The target is a DUF961 domain-containing protein.

Target sequence: MKGLGQFRQFDWAGFSAGKAYQVVGVSDWLDRDTGKRLGKRVDVVITSDNTQYEHRNGEQFTNLYERLTFKIEGSAAVDVAIGDTVIPVDAVARCYGEYSNQLSIVCKGVQIVQPQQAMPKVKG

Starting binder: SFEKRLDEKIKELKKNVDPGLAKLFEKRLKRALSEKEMEILLKIFMKQYKNNPEEVKRVLKQQ

The predicted pose of the binder on its target:
Amino acid sequence: MKGLGQFRQFDWAGFSAGKAYQVVGVSDWLDRDTGKRLGKRVDVVITSDNTQYEHRNGEQFTNLYERLTFKIEGSAAVDVAIGDTVIPVDAVARCYGEYSNQLSIVCKGVQIVQPQQAMPKVKG
Amino acid sequence: SFEKRLDEKIKELKKNVDPGLAKLFEKRLKRALSEKEMEILLKIFMKQYKNNPEEVKRVLKQQ
Repeated sequence: MKGLGQFRQFDWAGFSAGKAYQVVGVSDWLDRDTGKRLGKRVDVVITSDNTQYEHRNGEQFTNLYERLTFKIEGSAAVDVAIGDTVIPVDAVARCYGEYSNQLSIVCKGVQIVQPQQAMPKVKG
Repeated sequence: SFEKRLDEKIKELKKNVDPGLAKLFEKRLKRALSEKEMEILLKIFMKQYKNNPEEVKRVLKQQ
């Protein structure tokens, strides 16, 4: 059975729950062959990572400060600046690469949100 | 050079933050695509660490 990979869905809602993102770069997304602008690329880093990950063999990890790219199709204006805290709108993601450890994220845009404290306050 | 400036920034980082957190952040810095990206990432990190260092440390221990 062929073509199954294009219908796989990454659980973006589950992955993104408990995360915050800040912009580190904005650039044009260009068609490689024609040079036509397909949209925008918004490079972000994960600035808060409270997601619950499955642990293996007692291994602990975080994706804090990992880089992601939000690719925004079309002519919609993307008016963000470096340092802005953003969330993607209608994000659809898929894993790719030899080890399925890279994300392709396409979204309809990004929303600038109020800057959060870097981490949630800790009671106690 | 980029590599020299990266090493200098990592040394400075290790002086100013918890060693475990510095090591994690060093791994992220080495994946930066450009010196500009590295500088921006450092600014974001240091701002967060300055604002709430205990919470940053606690998040790393939970992961």

All structures and binding outcomes here were predicted by computer rather than measured.

## Design 1

For R28K/F45K/E55M/R58V, the prediction was weaker binding than the starting design. Binder Arg28 had hydrogen bonded to the backbone of target Thr62 and Leu64 and formed a salt bridge with Glu66. Both it and binder Phe45 had rested against target Tyr65, while positions 55 and 58 had no steady contact. The variant could not be placed reliably on the target, so disruption around Tyr65 was only a plausible cause.

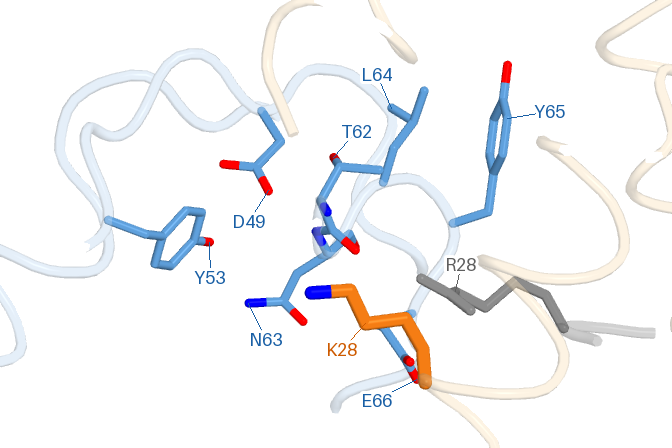
R28K overlaid on the earlier pose, with the old side chain gray, the new one orange and target residues, including Thr62, Tyr65 and Glu66, blue. Each close-up shows one of several predicted models, with close polar atoms joined by dashes; the description keeps to bonds found in a majority of the models.

## Design 2

R28Y/K61L gave a worse predicted binder, with no dependable pose. Binder Lys61 had only grazed target Gln60, which made position 28 the likelier cause. A rigid tyrosine ring may have fitted poorly where a flexible side chain had reached target Glu66.

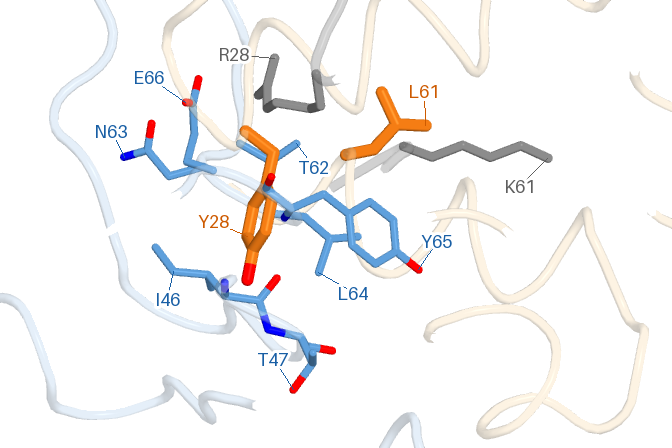
R28Y/K61L overlaid on the earlier pose, near target Thr62, Tyr65 and Glu66.

## Design 3

When I40K/E55V was applied, predicted binding went down, and the binder's placement became uncertain. Binder Ile40 had sat against target Val24 and Ile82, whereas Glu55 had no steady partner. Burying a charge among nonpolar side chains is costly, so the lysine was the natural suspect.

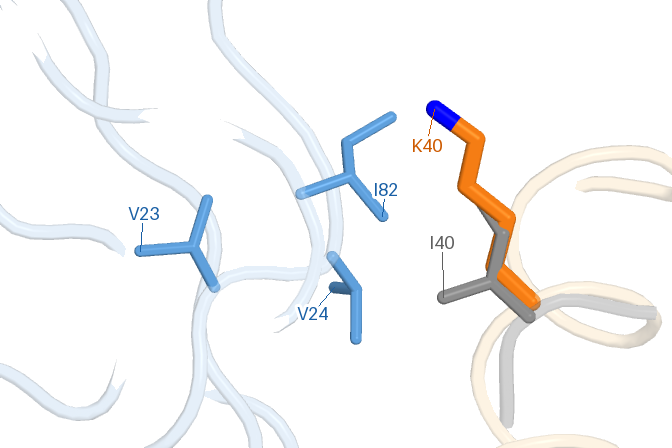
I40K overlaid on the earlier pose, near target Val23, Val24 and Ile82.

## Design 4

I'd call E37K/Q63L neutral for predicted binding, and it was not kept. Reversing the charge at binder position 37 traded a salt bridge with target Arg67 for one with Asp43. Binder Gln63 had packed against target Phe61 and Thr62, but leucine only brushed Gln60 and Thr62. Elsewhere, binder Leu33 lost target Arg67, while binder Arg31 and Arg58 gained hydrogen bonds to target Arg67 and Asn50, respectively. The gains and losses may have cancelled.

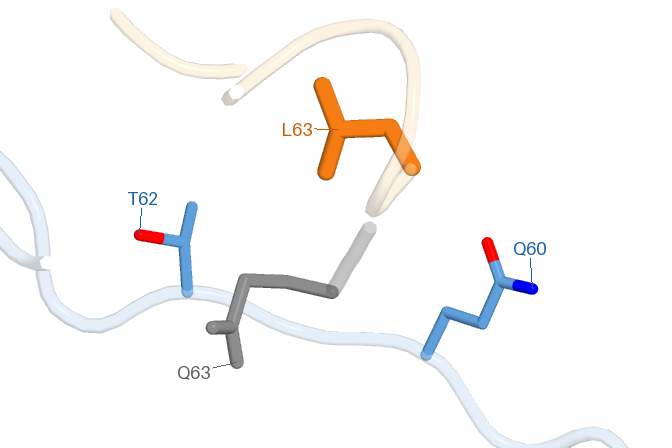
Q63L near target Gln60 and Thr62, with the old binder overlaid on the new pose.

## Design 5

For F25L/R28Y/L41I/N52F, modelled binding weakened relative to the best design so far, still the starting sequence. Binder Phe25 and Arg28 had touched target Tyr65, and binder Leu41 had covered target Val45; Asn52 had no steady contact. With no reliable new pose, the loss could not be traced to any one substitution.

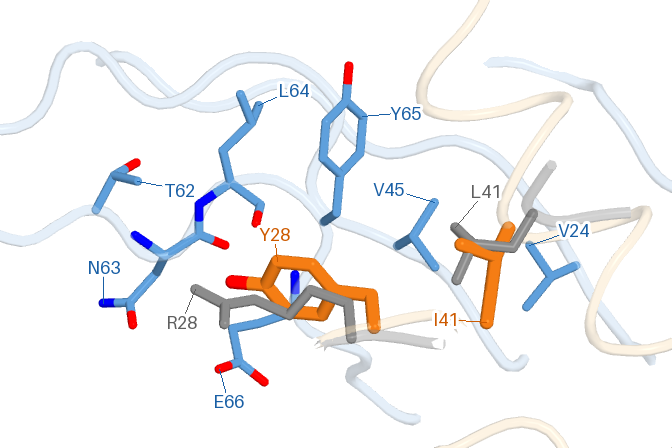
R28Y/L41I overlaid on the earlier pose, near target Val45, Tyr65 and Glu66.

## Design 6

Q48Y/V59M made a worse binder in the prediction, and no clear pose emerged. Binder Gln48 had hydrogen bonded to target Tyr65 and the backbone of Thr47, while binder Val59 had only skimmed target Asp49, Asn50 and Leu64. Tyrosine may have been too bulky for the polar site at 48.

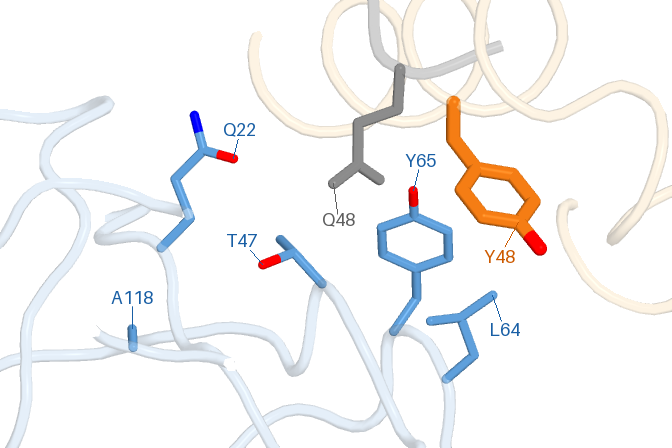
Q48Y near target Gln22, Thr47 and Tyr65.

## Design 7

With R28E/E37A/F45V/N52D applied, computed binding fell, leaving no trustworthy pose. The substitutions removed the binder's salt-bridge partners for target Glu66 and Arg67 and shrank a side chain lying against target Tyr65. Glutamate at 28 might also have repelled Glu66, though these effects could not be separated.

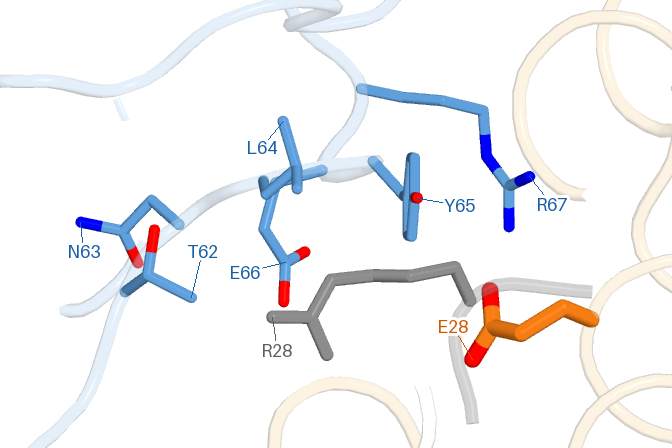
R28E near target Tyr65, Glu66 and Arg67.

## Design 8

I'd call R28Q/L33G/L41A/Q48Y a loser for predicted binding. Besides altering hydrogen-bonding residues at 28 and 48, it stripped away the binder leucines that had met target Arg67 and Val45. Lost packing or the tyrosine could each have hurt, but the new pose was too uncertain to tell.

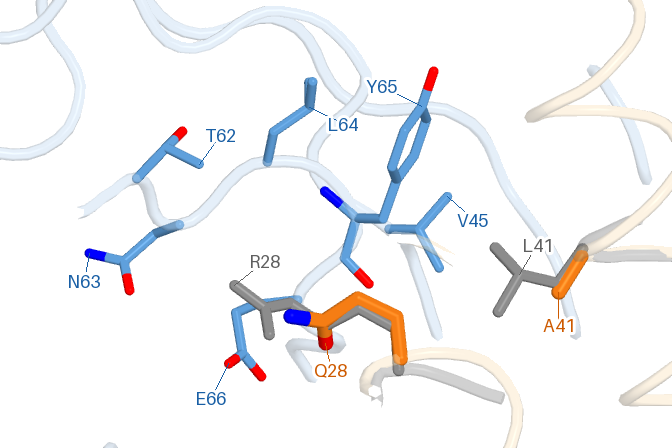
R28Q/L41A overlaid on the earlier pose, near target Val45, Tyr65 and Glu66.

## Design 9

For E3K/Q48Y, the call was weaker predicted binding, again without a settled pose. Binder Glu3, in the first helix, had no steady target contact. That pointed toward the tyrosine, which replaced a hydrogen-bond partner of target Tyr65.

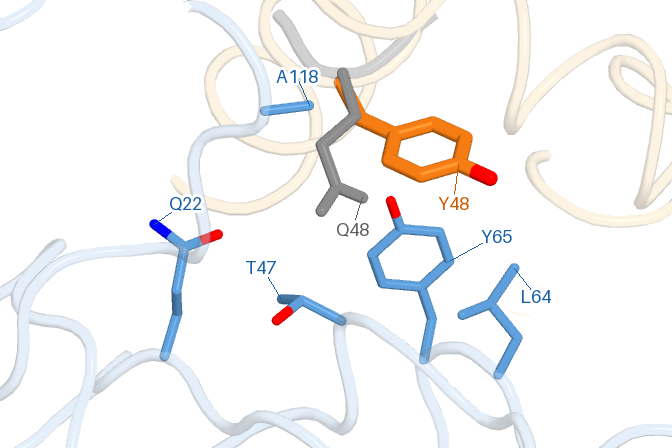
Q48Y near target Thr47, Leu64 and Tyr65.

## Design 10

L41V/Q48Y gave a worse modelled binder that could not be placed with confidence. Valine shortened the binder side chain that had reached target Val45. Every design carrying Q48Y had now lost ground, suggesting that the ring fitted poorly, although it was never tested alone.

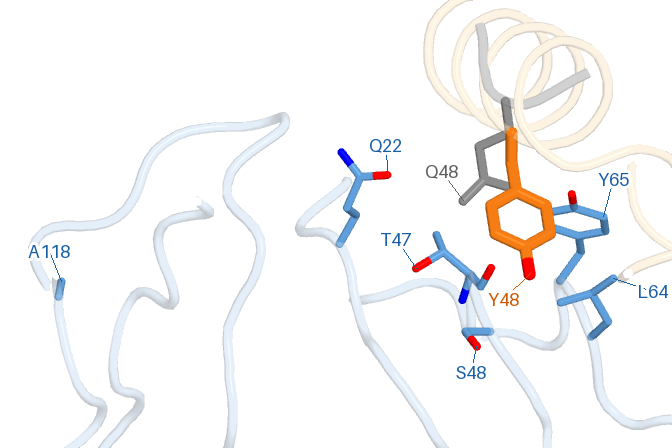
Q48Y near target Thr47, Ser48 and Tyr65.

## Design 11

When E37Y/V59W was applied, predicted binding went up, making this the best design so far. Binder Tyr37 exchanged the salt bridge with target Arg67 for packing against Arg67 and Val24. Where valine had barely reached, binder Trp59 lay against target Thr47, Ser48, Asn50 and Leu64 and hydrogen bonded to Asn50.

Binder Gln48 also gained packing against target Thr47, while binder Leu33 lost target Arg67. The large rings probably helped by covering more target surface, but their separate contributions were unknown.

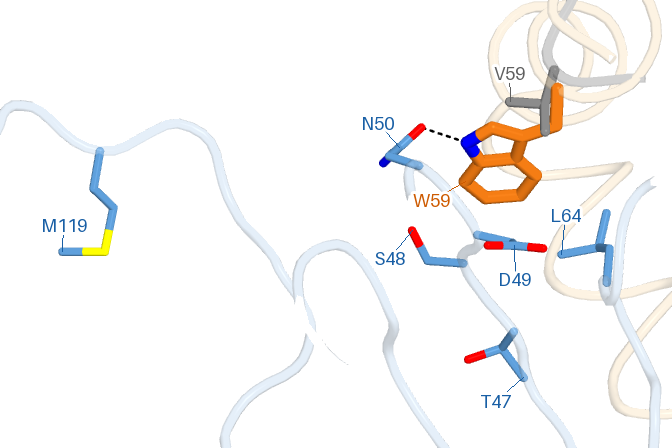
V59W near target Thr47, Ser48, Asn50 and Leu64.

## Design 12

I'd call L33Y/Q63R a winner for predicted binding, and both substitutions were carried forward. Binder Tyr33 restored the loop's contact with target Arg67, plausibly because an aromatic face suits arginine's flat, charged end. Binder Arg63 gave up glutamine's packing against target Phe61 and Thr62 and only grazed Gln60. Binder Trp59 picked up target Thr62 but lost Thr47, Ser48 and its hydrogen bond to Asn50. Given those losses, the contacts only partly explained the gain.

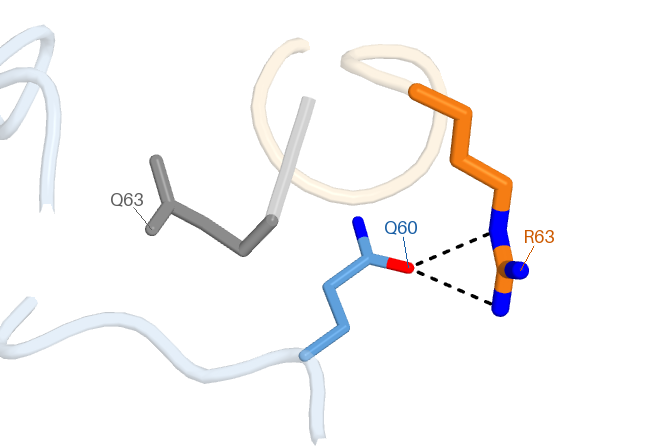
Q63R near target Gln60, with the old binder overlaid on the new pose.

## Design 13

For L60M/R63W, computed binding weakened relative to the best design so far. Binder Trp63 packed against target Gln60, Phe61 and Thr62 and made a backbone hydrogen bond to Gln60. Binder position 60 moved its light contact from target Gln60 to Thr62 and Leu64, and binder Trp59 left Thr62 for its earlier partners. The interface looked richer, so the contacts did not explain the loss.

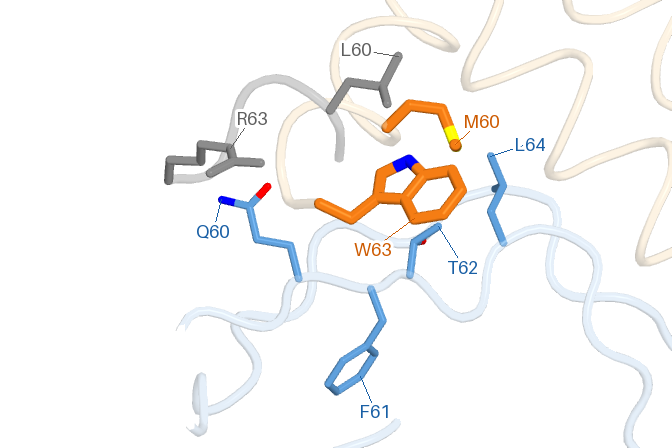
L60M/R63W near target Gln60, Phe61, Thr62 and Leu64, with the old binder overlaid on the new pose.

## Design 14

R28F/Y33I produced a far worse predicted binder, with no credible pose. Phenylalanine could supply none of binder Arg28's polar contacts with target Glu66 and the nearby backbone, and isoleucine removed the ring beside target Arg67. Either or both could have driven the large drop.

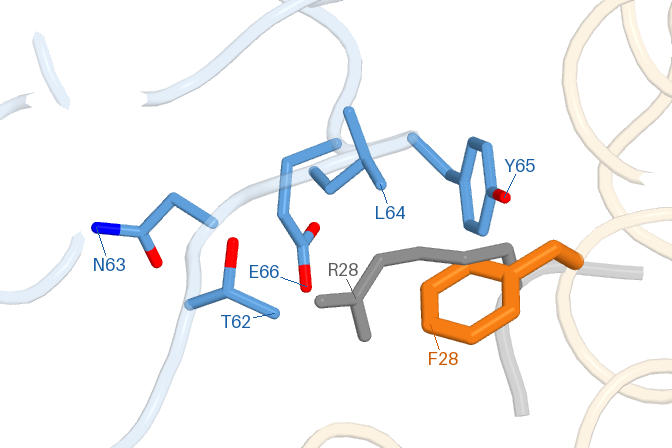
R28F near target Thr62, Leu64, Tyr65 and Glu66.

## Design 15

With Y33F/K61L applied, modelled binding went down. Binder Phe33 still lay against target Arg67, and binder Leu61 lost lysine's faint contact with target Gln60. The missing hydroxyl or charge may have mattered, but such small contact changes offered no clear explanation.

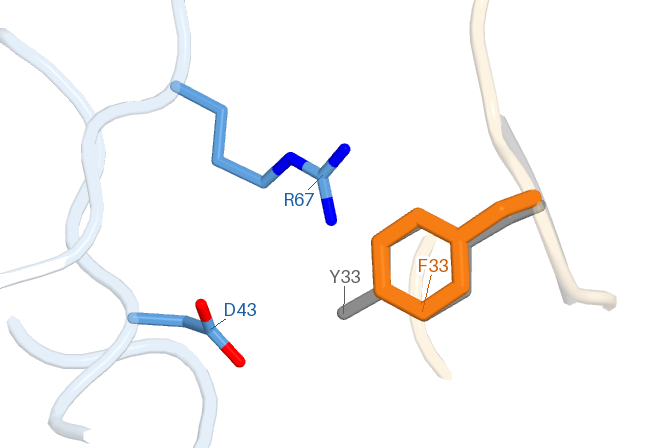
Y33F near target Asp43 and Arg67.

## Design 16

I'd call I44V/L60Y neutral for predicted binding, and it was set aside. The pose shifted, with binder position 44 moving from target Gln22 to Thr47 and Tyr65, while binder Tyr60 found no steady partner. Binder Arg31 gained a backbone hydrogen bond to target Arg67, binder Tyr33 hydrogen bonded to target Asp43, and binder Lys36 replaced Ile40 against target Ile82. Lost packing by binder Leu24 on target Thr62, and by binder Gln48 on target Thr47, may have offset these gains.

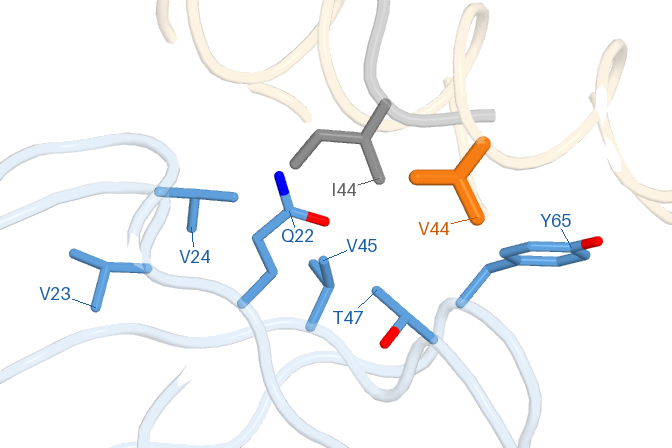
I44V near target Gln22, Thr47 and Tyr65.

## Design 17

For N16S/I44H, predicted binding improved on the best design so far, and both were kept. Binder position 16 had no steady contact before or after. Binder His44 left target Gln22 to pack against Thr47 and Tyr65, adding a backbone hydrogen bond to Tyr65.

The pose shifted, bringing the same new contacts from binder Arg31, Tyr33 and Lys36 as in design 16, while binder Gln48 lost its hold on target Thr47. Since those gains had not sufficed with valine, histidine's polar ring may have suited this site better, though it was not tested alone.

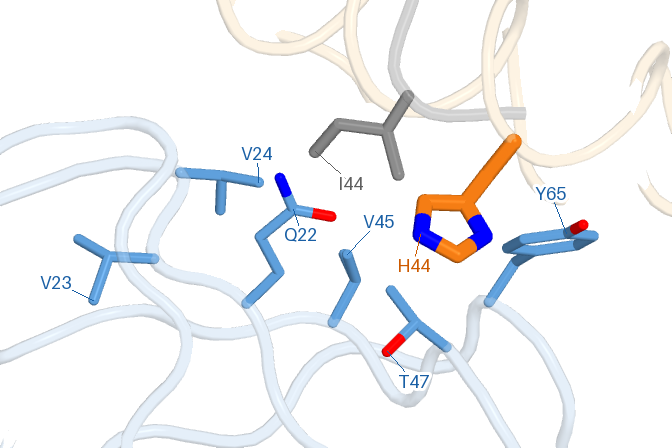
I44H near target Gln22, Thr47 and Tyr65.

## Design 18

R28Q/Q48D/E55T/V56L gave a better predicted binder and was kept. Binder Gln28 stayed against target Tyr65 and replaced the salt bridge to Glu66 with a hydrogen bond, so a positive charge was evidently not essential here. Binder Asp48 hydrogen bonded to target Tyr65 and binder Leu56 packed against it, where their predecessors had made only glancing contacts.

In exchange, binder Thr55 lost glutamate's hydrogen bond to the target Asp49 backbone and most of its contact with Leu64. Binder His44 and Phe45 lost their backbone hydrogen bonds to Tyr65, and His44 its packing there. A better overall fit around Tyr65 was a reasonable inference. R28Q had also appeared in the weaker design 8, a reminder that a group's outcome does not judge each member.

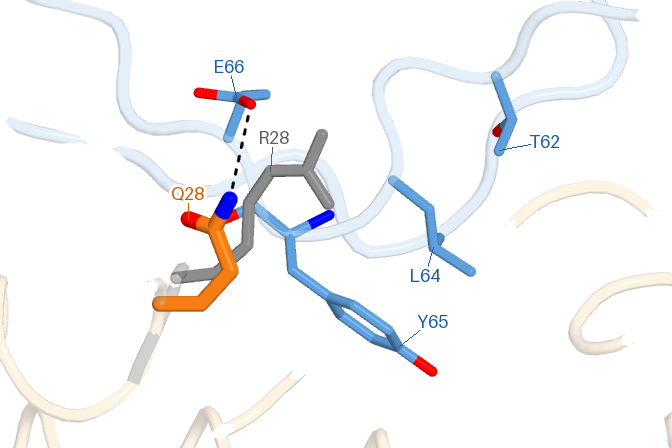
R28Q near target Thr62, Leu64, Tyr65 and Glu66.

## What the predictions favor

Design 18 was the best overall, with far better predicted binding than the start and a confidently modelled interface. It carried N16S/R28Q/L33Y/E37Y/I44H/Q48D/E55T/V56L/V59W/Q63R.

Final binder: SFEKRLDEKIKELKKSVDPGLAKLFEKQLKRAYSEKYMEILLKHFMKDYKNNPETLKRWLKQR

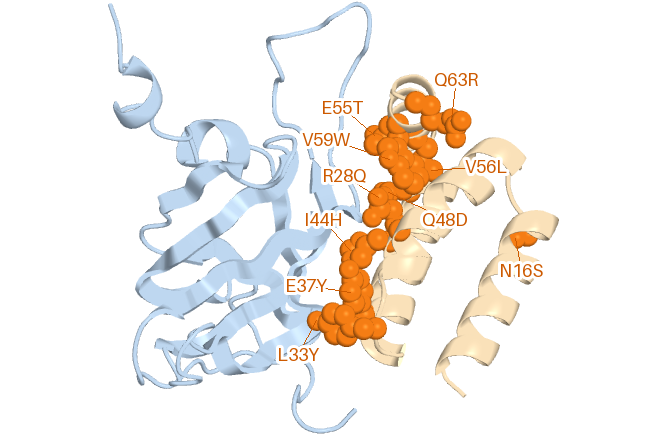
The final complex, with the target pale blue, the binder pale orange and side chains that differ from the start as orange spheres.

The predictions favor a binder that surrounds target Tyr65 with hydrophobic side chains, here Phe25, Leu41, Phe45, Leu56 and Trp59, and offers it a compact hydrogen-bond partner at 48. Target Glu66 suits flexible polar partners such as binder Gln28 and Arg31. Tyrosines suit binder positions 33 and 37, the first bonding to target Asp43 and the second covering target Val24, Val45 and Arg67. A nonpolar residue at 40 fits against target Val24, and histidine at 44 can bond to target Gln22 while touching Thr47.

The predictions argue against aromatic rings at binder position 28, tyrosine at 48, lysine at 40, and shrinking or charging the hydrophobic residues at 41 and 45, although each warning comes from combined substitutions. Extra contacts at the binder's C-terminus did not guarantee better predicted binding.